The binder covers a patch of strands and neighbouring loops on the repressor of phase 1 flagellin gene from Salmonella abony. The surface mixes hydrophobic side chains with charged ones and offers a strand edge for backbone pairing.

Target sequence: MECMAVNDISYGREAEIWPRDYSMLARRVQFLRFNDIPVRLVSNNARIIIGYIAKFNPRENLILASDKPKGNKRIEVKLESLAILEELSGNDAFNLSLVPTDEFNLQQYTPSRRDYFSICNKCYKQGVGIKIYMKYGQVLTGKTTGVNACQVGVRTSNGNHMQVMFDWVSRITSSDYAE

Starting minibinder, 77 residues: MSKYKIVAVELKDKKLVIKLGKFLNDLIFDAADKGLLDEEKLDVIVKYGDEIFIYEVAELFLDKVEEKIEKLKKEEQ

Predicted complex (target, then binder):
Amino acid sequence: MECMAVNDISYGREAEIWPRDYSMLARRVQFLRFNDIPVRLVSNNARIIIGYIAKFNPRENLILASDKPKGNKRIEVKLESLAILEELSGNDAFNLSLVPTDEFNLQQYTPSRRDYFSICNKCYKQGVGIKIYMKYGQVLTGKTTGVNACQVGVRTSNGNHMQVMFDWVSRITSSDYAE
Amino acid sequence: MSKYKIVAVELKDKKLVIKLGKFLNDLIFDAADKGLLDEEKLDVIVKYGDEIFIYEVAELFLDKVEEKIEKLKKEEQ
Repeated sequence: MECMAVNDISYGREAEIWPRDYSMLARRVQFLRFNDIPVRLVSNNARIIIGYIAKFNPRENLILASDKPKGNKRIEVKLESLAILEELSGNDAFNLSLVPTDEFNLQQYTPSRRDYFSICNKCYKQGVGIKIYMKYGQVLTGKTTGVNACQVGVRTSNGNHMQVMFDWVSRITSSDYAE
Repeated sequence: MSKYKIVAVELKDKKLVIKLGKFLNDLIFDAADKGLLDEEKLDVIVKYGDEIFIYEVAELFLDKVEEKIEKLKKEEQ
């Protein structure tokens, strides 16, 4: 065993679970689907779709409907490509910063395979928010609402609740940190 | 050489950003309903201040997208 050096927990640790465990997402998805709460989904390359959750397979995908869960217009969203699920029970769907205007890169990202539980849990215990850096360049700030090895729940200042999948995160810091 | 077709627009009125977003989202579902998911894609990038929103729509909707953008830009004038 090598010397235990100081590690910066903001970069997470190597994930112990592969393929990803979507059980925490599944519980939230069940609630949203049952209550007809629409969602905004952001892909691993920052592309957006908005709809109602019609079906969920926790090993593979979500099925969205456009107008309501029983709507006939439907789209499959693969869970392995899902970066953010945002509940649209708040008033302002446009408060998320996705990418600085000068730096968007239409590239294919690979999953980080990092577990950010420690930094999220530390910030929760300290009563401070977190800042999440997405691989595609979006930066999110909010307070944790739950965390496991695969994802973190976050509530932004505008009140929207979201699930952020660690595979598409490059770093998580406390909201007090200077970059 | 041409890997993506891209349309970009900046709007200063948040209400128009929302209108465009809903229009583009509807086009995504319309393509799926018509079985057009295999079509070539167009990225529509909507800028509002420091925020961007990216919608992937079927390329065959290019004319409709450009027409809608032109209309919304005129409303912003």

All structures and changes in binding here are computed, not measured.

At the start, Phe29 in the binder's first helix lies among target Ile49, Leu64, Ala65, Ser66, Lys73, Arg74 and Ile75. Ile54 in its third strand pairs backbones with target Ile48, while binder Asp43 and Glu56 form salt bridges with target Arg47. This design is the first running best, and all mutations are in the binder.

Following lysine 19 to glutamate and lysine 68 to methionine, the complex shows essentially unchanged predicted binding. Neither helical position holds a target contact before or after, which may explain the indifference, although the binder shifts. The mutations are not kept.

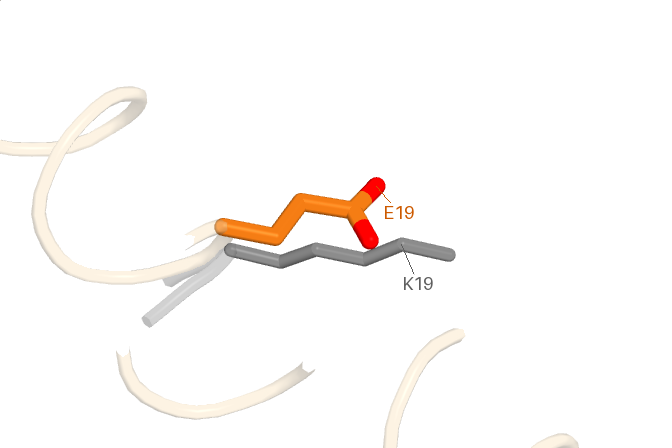
Lysine 19 to glutamate, with the old side chain gray and the new one orange; target residues, blue in close-ups, are too distant to appear. The close-ups each come from a single predicted structure, whose polar contacts are dashed; the text goes by what most predictions agree on, which may be fewer bonds.

For the mutant with phenylalanine 29 to threonine, phenylalanine 53 to methionine and isoleucine 54 to valine, predicted affinity falls far below the running best. No reliable complex emerges. Threonine probably cannot fill the site of the Phe29 ring, but the third strand's packing against target Arg47, Ile48, Leu98 and Phe104 is also at stake.

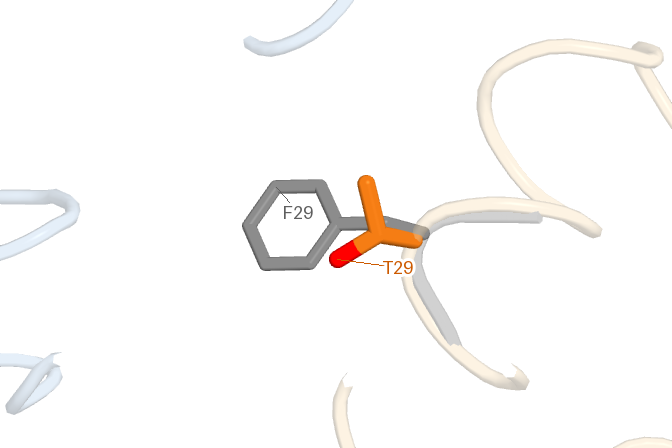
Phenylalanine 29 to threonine, with the old binder overlaid on the new pose and no target residue in range.

Aspartate 43 to isoleucine with glutamate 51 to aspartate greatly weakens predicted binding. The binder's placement becomes uncertain. Glu51 only grazes target Leu96 and Ser97, so the likelier cause is on the second strand, where isoleucine cannot reproduce the salt bridge to target Arg47.

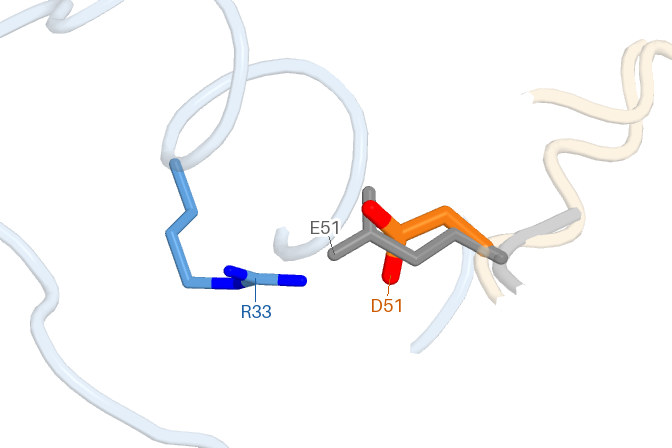
Glutamate 51 to aspartate in overlay, with target Arg33.

Following isoleucine 18 to methionine and isoleucine 54 to methionine, the complex shows impaired predicted binding. On the first helix, residue 18 trades target Phe94 for Asn95. Met54 keeps the backbone pairing and its contact with target Arg47 but leaves target Phe104. Losing these aromatic partners plausibly outweighs the contacts gained elsewhere.

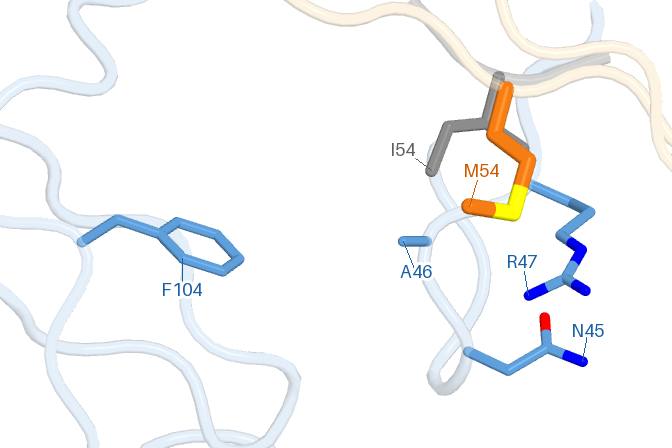
Isoleucine 54 to methionine, with target Asn45, Ala46, Arg47 and Phe104.

For aspartate 33 to glutamate with glutamate 56 to lysine, computed affinity falls. Residue 33, on the first helix, still rests against target Lys73. Lys56 loses the salt bridge to target Arg47 and brings a like charge near it, making the charge reversal the more probable cause.

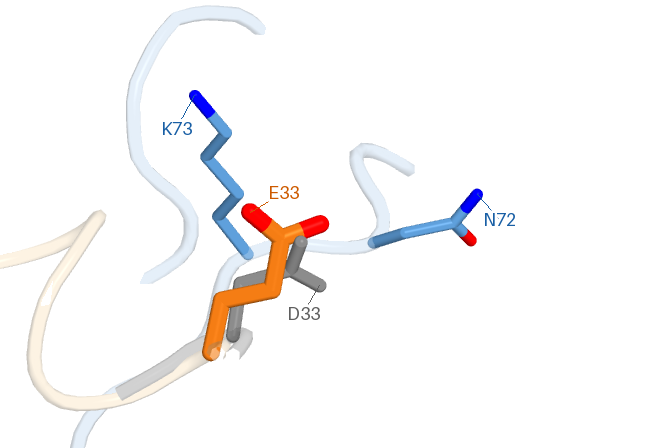
Aspartate 33 to glutamate, with target Asn72 and Lys73.

Lysine 14 to isoleucine with aspartate 43 to tryptophan probably weakens modelled binding. Residue 14 loses a faint contact with target Asn95. Trp43 exchanges the salt bridge for packing against target Asn45, Arg47 and Phe104, and the binder moves, separating its Ile18 from target Phe94. Added bulk seems not to make up for the lost charge.

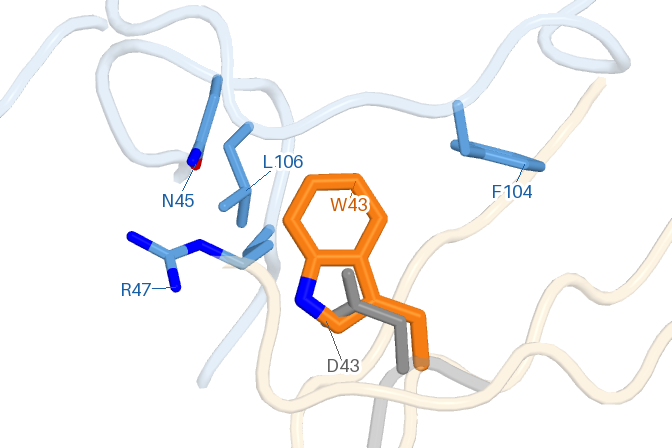
Aspartate 43 to tryptophan, with target Asn45, Arg47, Phe104 and Leu106.

Following phenylalanine 29 to threonine and glutamate 51 to tyrosine, predicted binding is severely impaired. The binder finds no dependable position. Both mutants carrying Thr29 behave this way, suggesting that the site around target Ile49 and Ile75 needs a large hydrophobic group, though neither isolates the mutation.

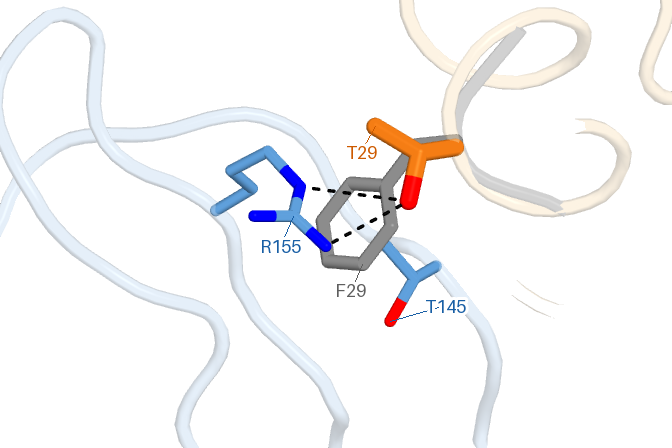
Phenylalanine 29 to threonine in overlay, with target Thr145 and Arg155.

For lysine 47 to threonine with isoleucine 54 to phenylalanine, expected affinity falls steeply. The new contacts cannot be assigned reliably. Binder Lys47, on the second strand, has no lasting target partner, so the suspicion is that a ring at 54 crowds the pairing with target Ile48.

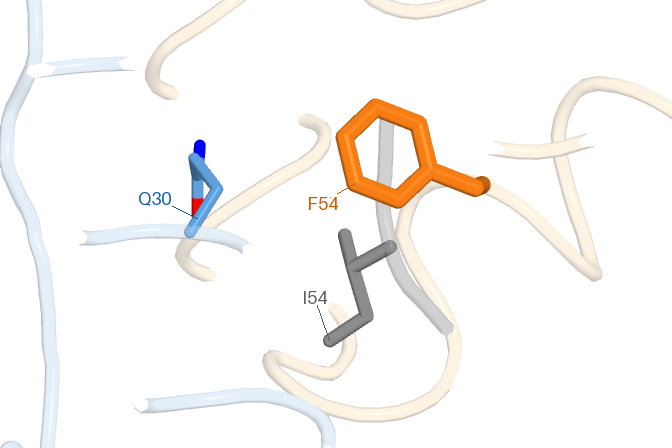
Isoleucine 54 to phenylalanine in overlay, with target Gln30.

Isoleucine 18 to phenylalanine with lysine 47 to asparagine sharply weakens predicted binding. Phe18 reaches target Asp92 as well as Phe94, but the binder shifts: its Phe29 leaves target Arg74 and its Ile54 leaves target Arg47. The larger ring may displace the helix. Binder position 47 still has no steady contact, yet both mutants altering it fare badly, so an indirect role remains possible.

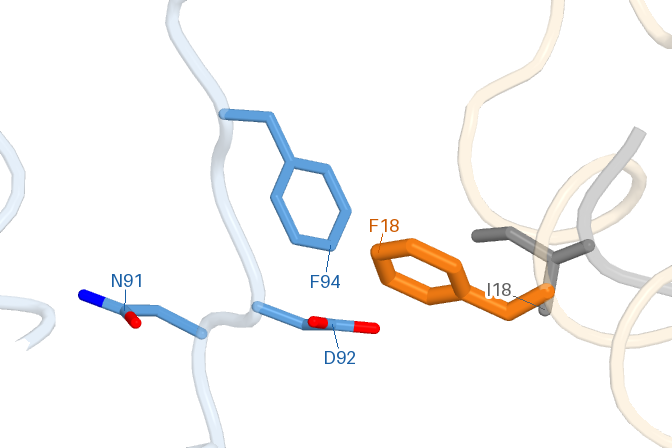
Isoleucine 18 to phenylalanine, with target Asn91, Asp92 and Phe94.

Following aspartate 50 to asparagine and glutamate 51 to glutamine, the complex shows improved predicted binding. Loop residue 50 moves from skimming target Val99 to skimming Ser97 and Leu98, while Gln51 settles against target Asn95 and Leu96. Neutral amides may be easier than adjacent acids to place beside this uncharged stretch. The pair is carried forward in the new running best.

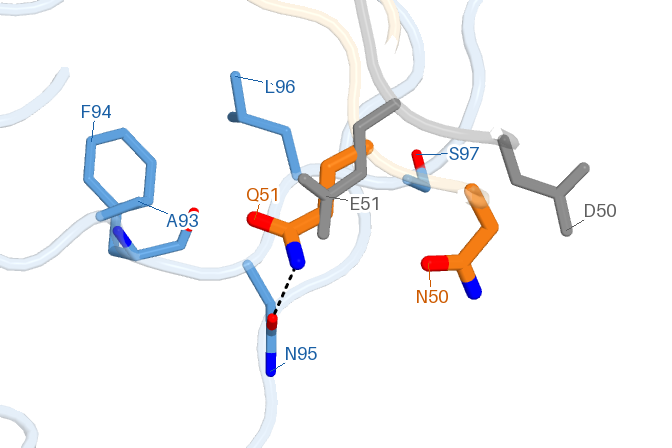
Aspartate 50 to asparagine and glutamate 51 to glutamine, with target Ala93 through Ser97.

For lysine 14 to arginine with isoleucine 18 to threonine, predicted affinity stays about level with the running best. Arg14 hydrogen-bonds to target Asn91 and firms up a weak contact with target Ala93, while residue 18 is marginal before and after. The added contacts bring no clear benefit, and neither mutation is kept.

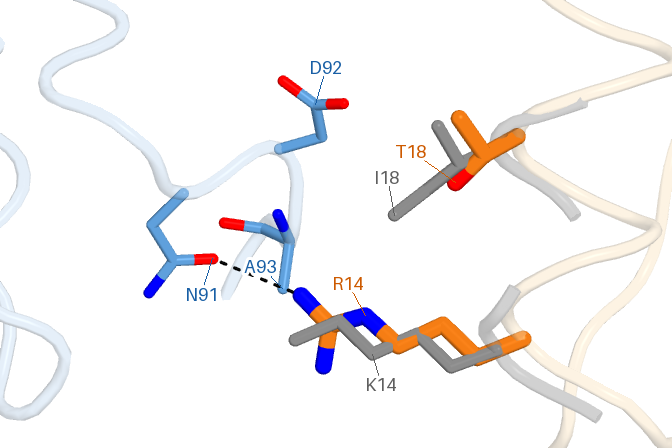
Lysine 14 to arginine and isoleucine 18 to threonine, with target Asn91, Asp92 and Ala93.

Lysine 14 to arginine, isoleucine 52 to glutamine and phenylalanine 53 to glutamine together greatly weaken computed binding. No trustworthy arrangement results. In the running best, Ile52 lies against target Leu98 and Val99, and Phe53 against target Ile48 and Leu96. Since Arg14 is tolerated in the previous mutant, long polar side chains facing this hydrophobic surface are the likelier problem.

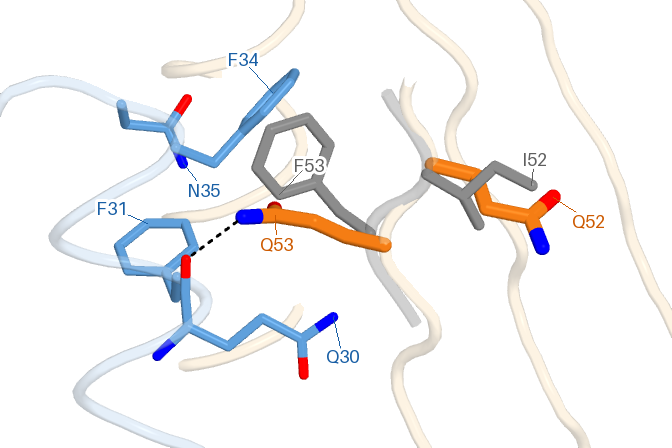
Isoleucine 52 and phenylalanine 53 to glutamine in overlay, with target Gln30, Phe31, Phe34 and Asn35.

Following isoleucine 18 to threonine and isoleucine 52 to glutamine, modelled binding is heavily impaired. The binder cannot be placed with confidence even with Phe53 intact. Thr18 is tolerated alongside Arg14, which points to Gln52 as a poor fit beside target Leu98 and Val99.

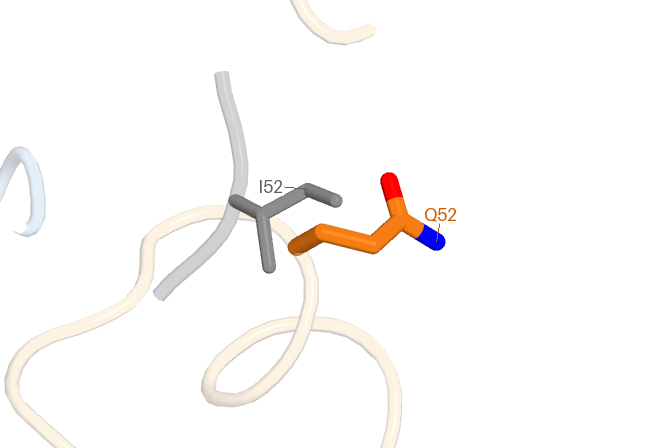
Isoleucine 52 to glutamine in overlay, with no target residue near enough to draw.

For asparagine 25 to serine with glutamine 51 to glutamate, expected affinity falls. Ser25, on the first helix, preserves both the packing against target Ile50 and the hydrogen bond to its backbone. The binder shifts, and residue 51 leaves target Asn95 and Leu96 for Leu98, Val99 and Pro100, bonding to the Val99 backbone. These contacts do not readily explain the loss.

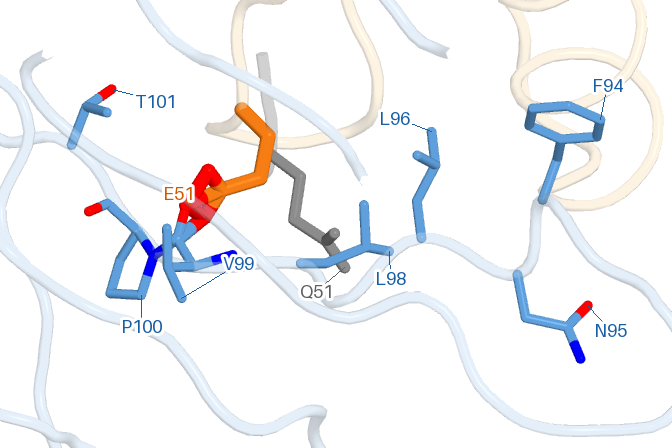
Glutamine 51 to glutamate, with target Asn95, Leu96, Leu98, Val99 and Pro100.

Tyrosine 4 to asparagine with glutamine 51 to serine strongly weakens predicted binding. The complex is poorly defined. Tyr4, in a loop, only brushes target Arg47, whereas Gln51 sits against target Asn95 and Leu96. Either change could be responsible, and there are no reliable new contacts to decide between them.

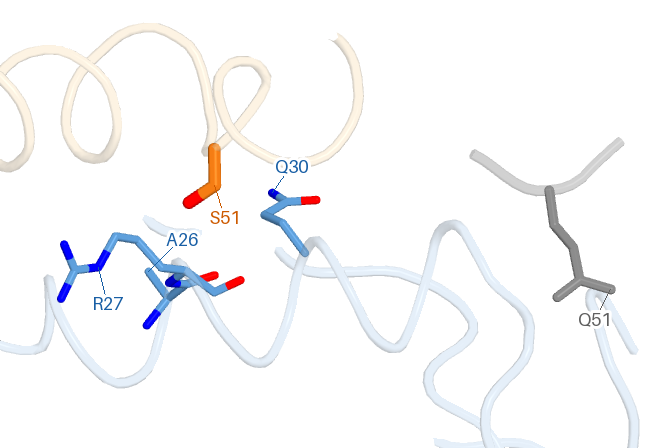
Glutamine 51 to serine in overlay, with target Ala26, Arg27 and Gln30.

Following alanine 8 to threonine, isoleucine 52 to glutamine and phenylalanine 53 to glutamine, the complex shows much poorer predicted binding. Residue 8, on the first strand, stays out of the interface. Gln52 hydrogen-bonds to the backbone of target Leu96 and Val99, and residue 53 abandons target Ile48 and Leu96 for Phe104. As the binder moves, Asp43 loses its salt bridge and Phe29 loses target Leu64 and Arg74, apparently a greater cost than the new bonds repay.

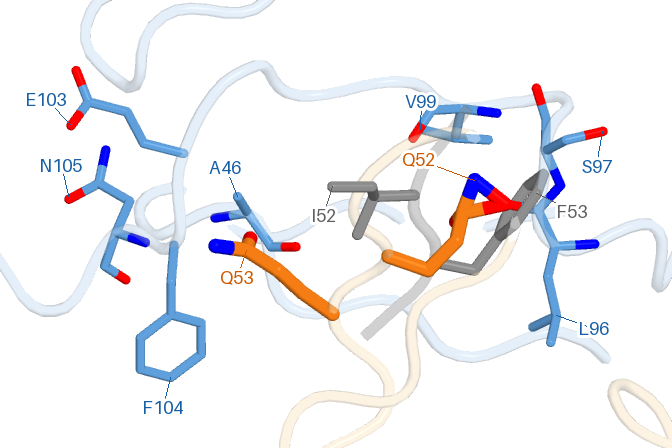
Isoleucine 52 and phenylalanine 53 to glutamine in overlay, with target Leu96, Ser97, Val99 and Phe104.

For lysine 22 to glycine with asparagine 50 to tyrosine, computed affinity drops a long way. No convincing binding mode remains. Lys22 has no persistent target contact in the running best, but glycine could destabilize the first helix. Tyrosine might also be too bulky where Asn50 passes target Ser97 and Leu98.

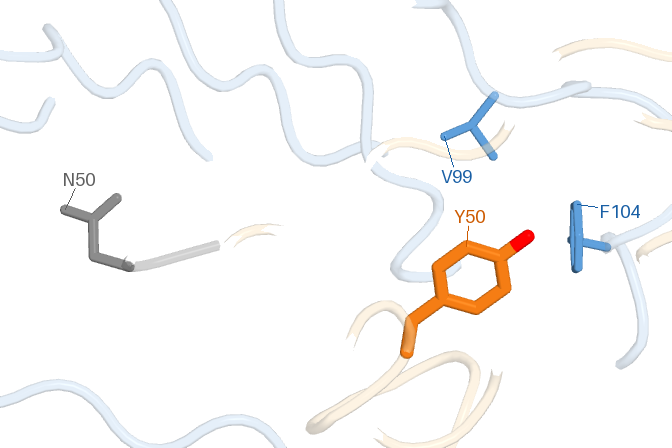
Asparagine 50 to tyrosine in overlay, with target Val99 and Phe104.

Tyrosine 4 to asparagine with isoleucine 52 to threonine slightly improves predicted binding. Residue 4 remains at the fringe of target Arg47, and residue 52 exchanges packing against target Leu98 and Val99 for light contact with Val99 and Thr101. The contacts do not account for the gain, although threonine, unlike glutamine, keeps the beta branching that suits a strand. This mutant becomes the running best.

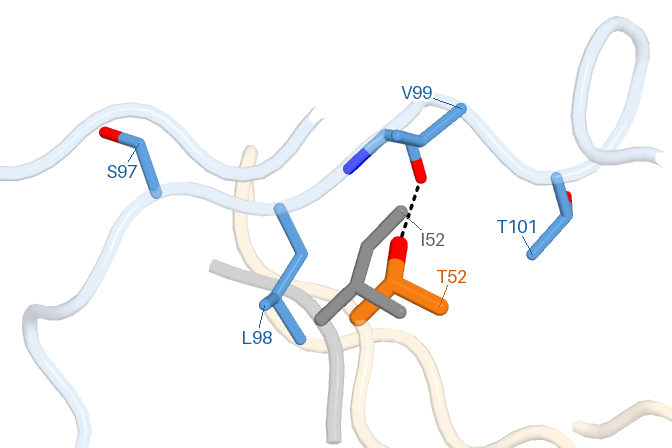
Isoleucine 52 to threonine, with target Ser97, Leu98, Val99 and Thr101.

Following glycine 21 to glutamate, glutamate 39 to glycine and glutamine 51 to aspartate, the complex shows slightly improved predicted binding. Where Gly21 has no steady partner, Glu21 reaches from the first helix to form a salt bridge with target Arg40 and lie against target Ile50 and Phe94. Loop residue 39 stays off the interface, and residue 51, by now only glancing off the target loop, remains peripheral. Glu21 is the plausible contributor, though it is not tested alone, and all three mutations are kept.

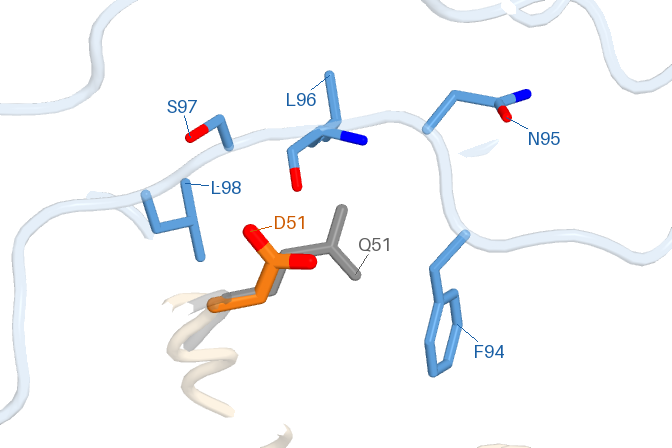
Glutamine 51 to aspartate, with target Phe94 through Leu98.

This last mutant is the best overall and is predicted to bind far better than the start. It carries Asn4, Glu21, Gly39, Asn50, Asp51 and Thr52.

Final sequence: MSKNKIVAVELKDKKLVIKLEKFLNDLIFDAADKGLLDGEKLDVIVKYGNDTFIYEVAELFLDKVEEKIEKLKKEEQ

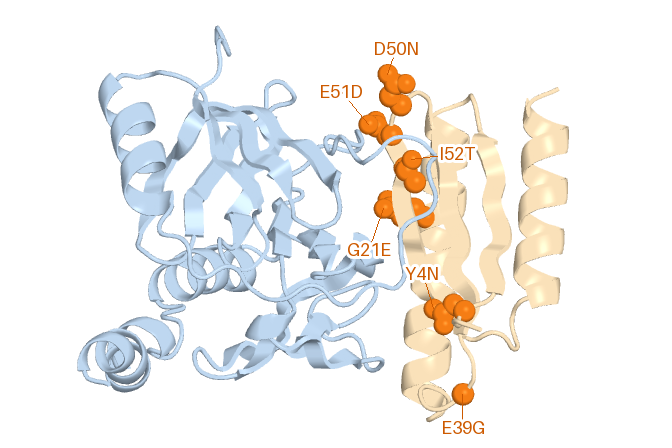
The whole final complex, with the target pale blue, the binder pale orange and side chains that differ from the start as orange spheres.

The predictions favor a binder that holds this target with its first helix and third strand. On the helix, they favor a large aromatic at 29 for the site around target Ile49, Leu64 and Ile75, flanked by hydrophobic Ile28 and Ala32. Binder Ile18 meets target Phe94, and Asn25 hydrogen-bonds to the backbone of target Ile50. Complementary charges surround these contacts, with binder Glu21, Lys22 and Asp30 facing target Arg40, Asp67 and Lys73 respectively.

On the sheet, the predictions favor isoleucine at 54, paired with target Ile48, aromatics at 53 and 55 against that same residue, a beta-branched side chain at 52, and an acid at 43 for target Arg47. Position 51 shows no simple charge preference. Because the mutations come in groups, the cautions are inferences: avoid shrinking 29, replacing the isoleucine at 54, putting glutamine at 52 or glycine at 22, and removing or reversing the negative charges near target Arg47. Extra peripheral contacts are not favored when they pull the binder off these central ones.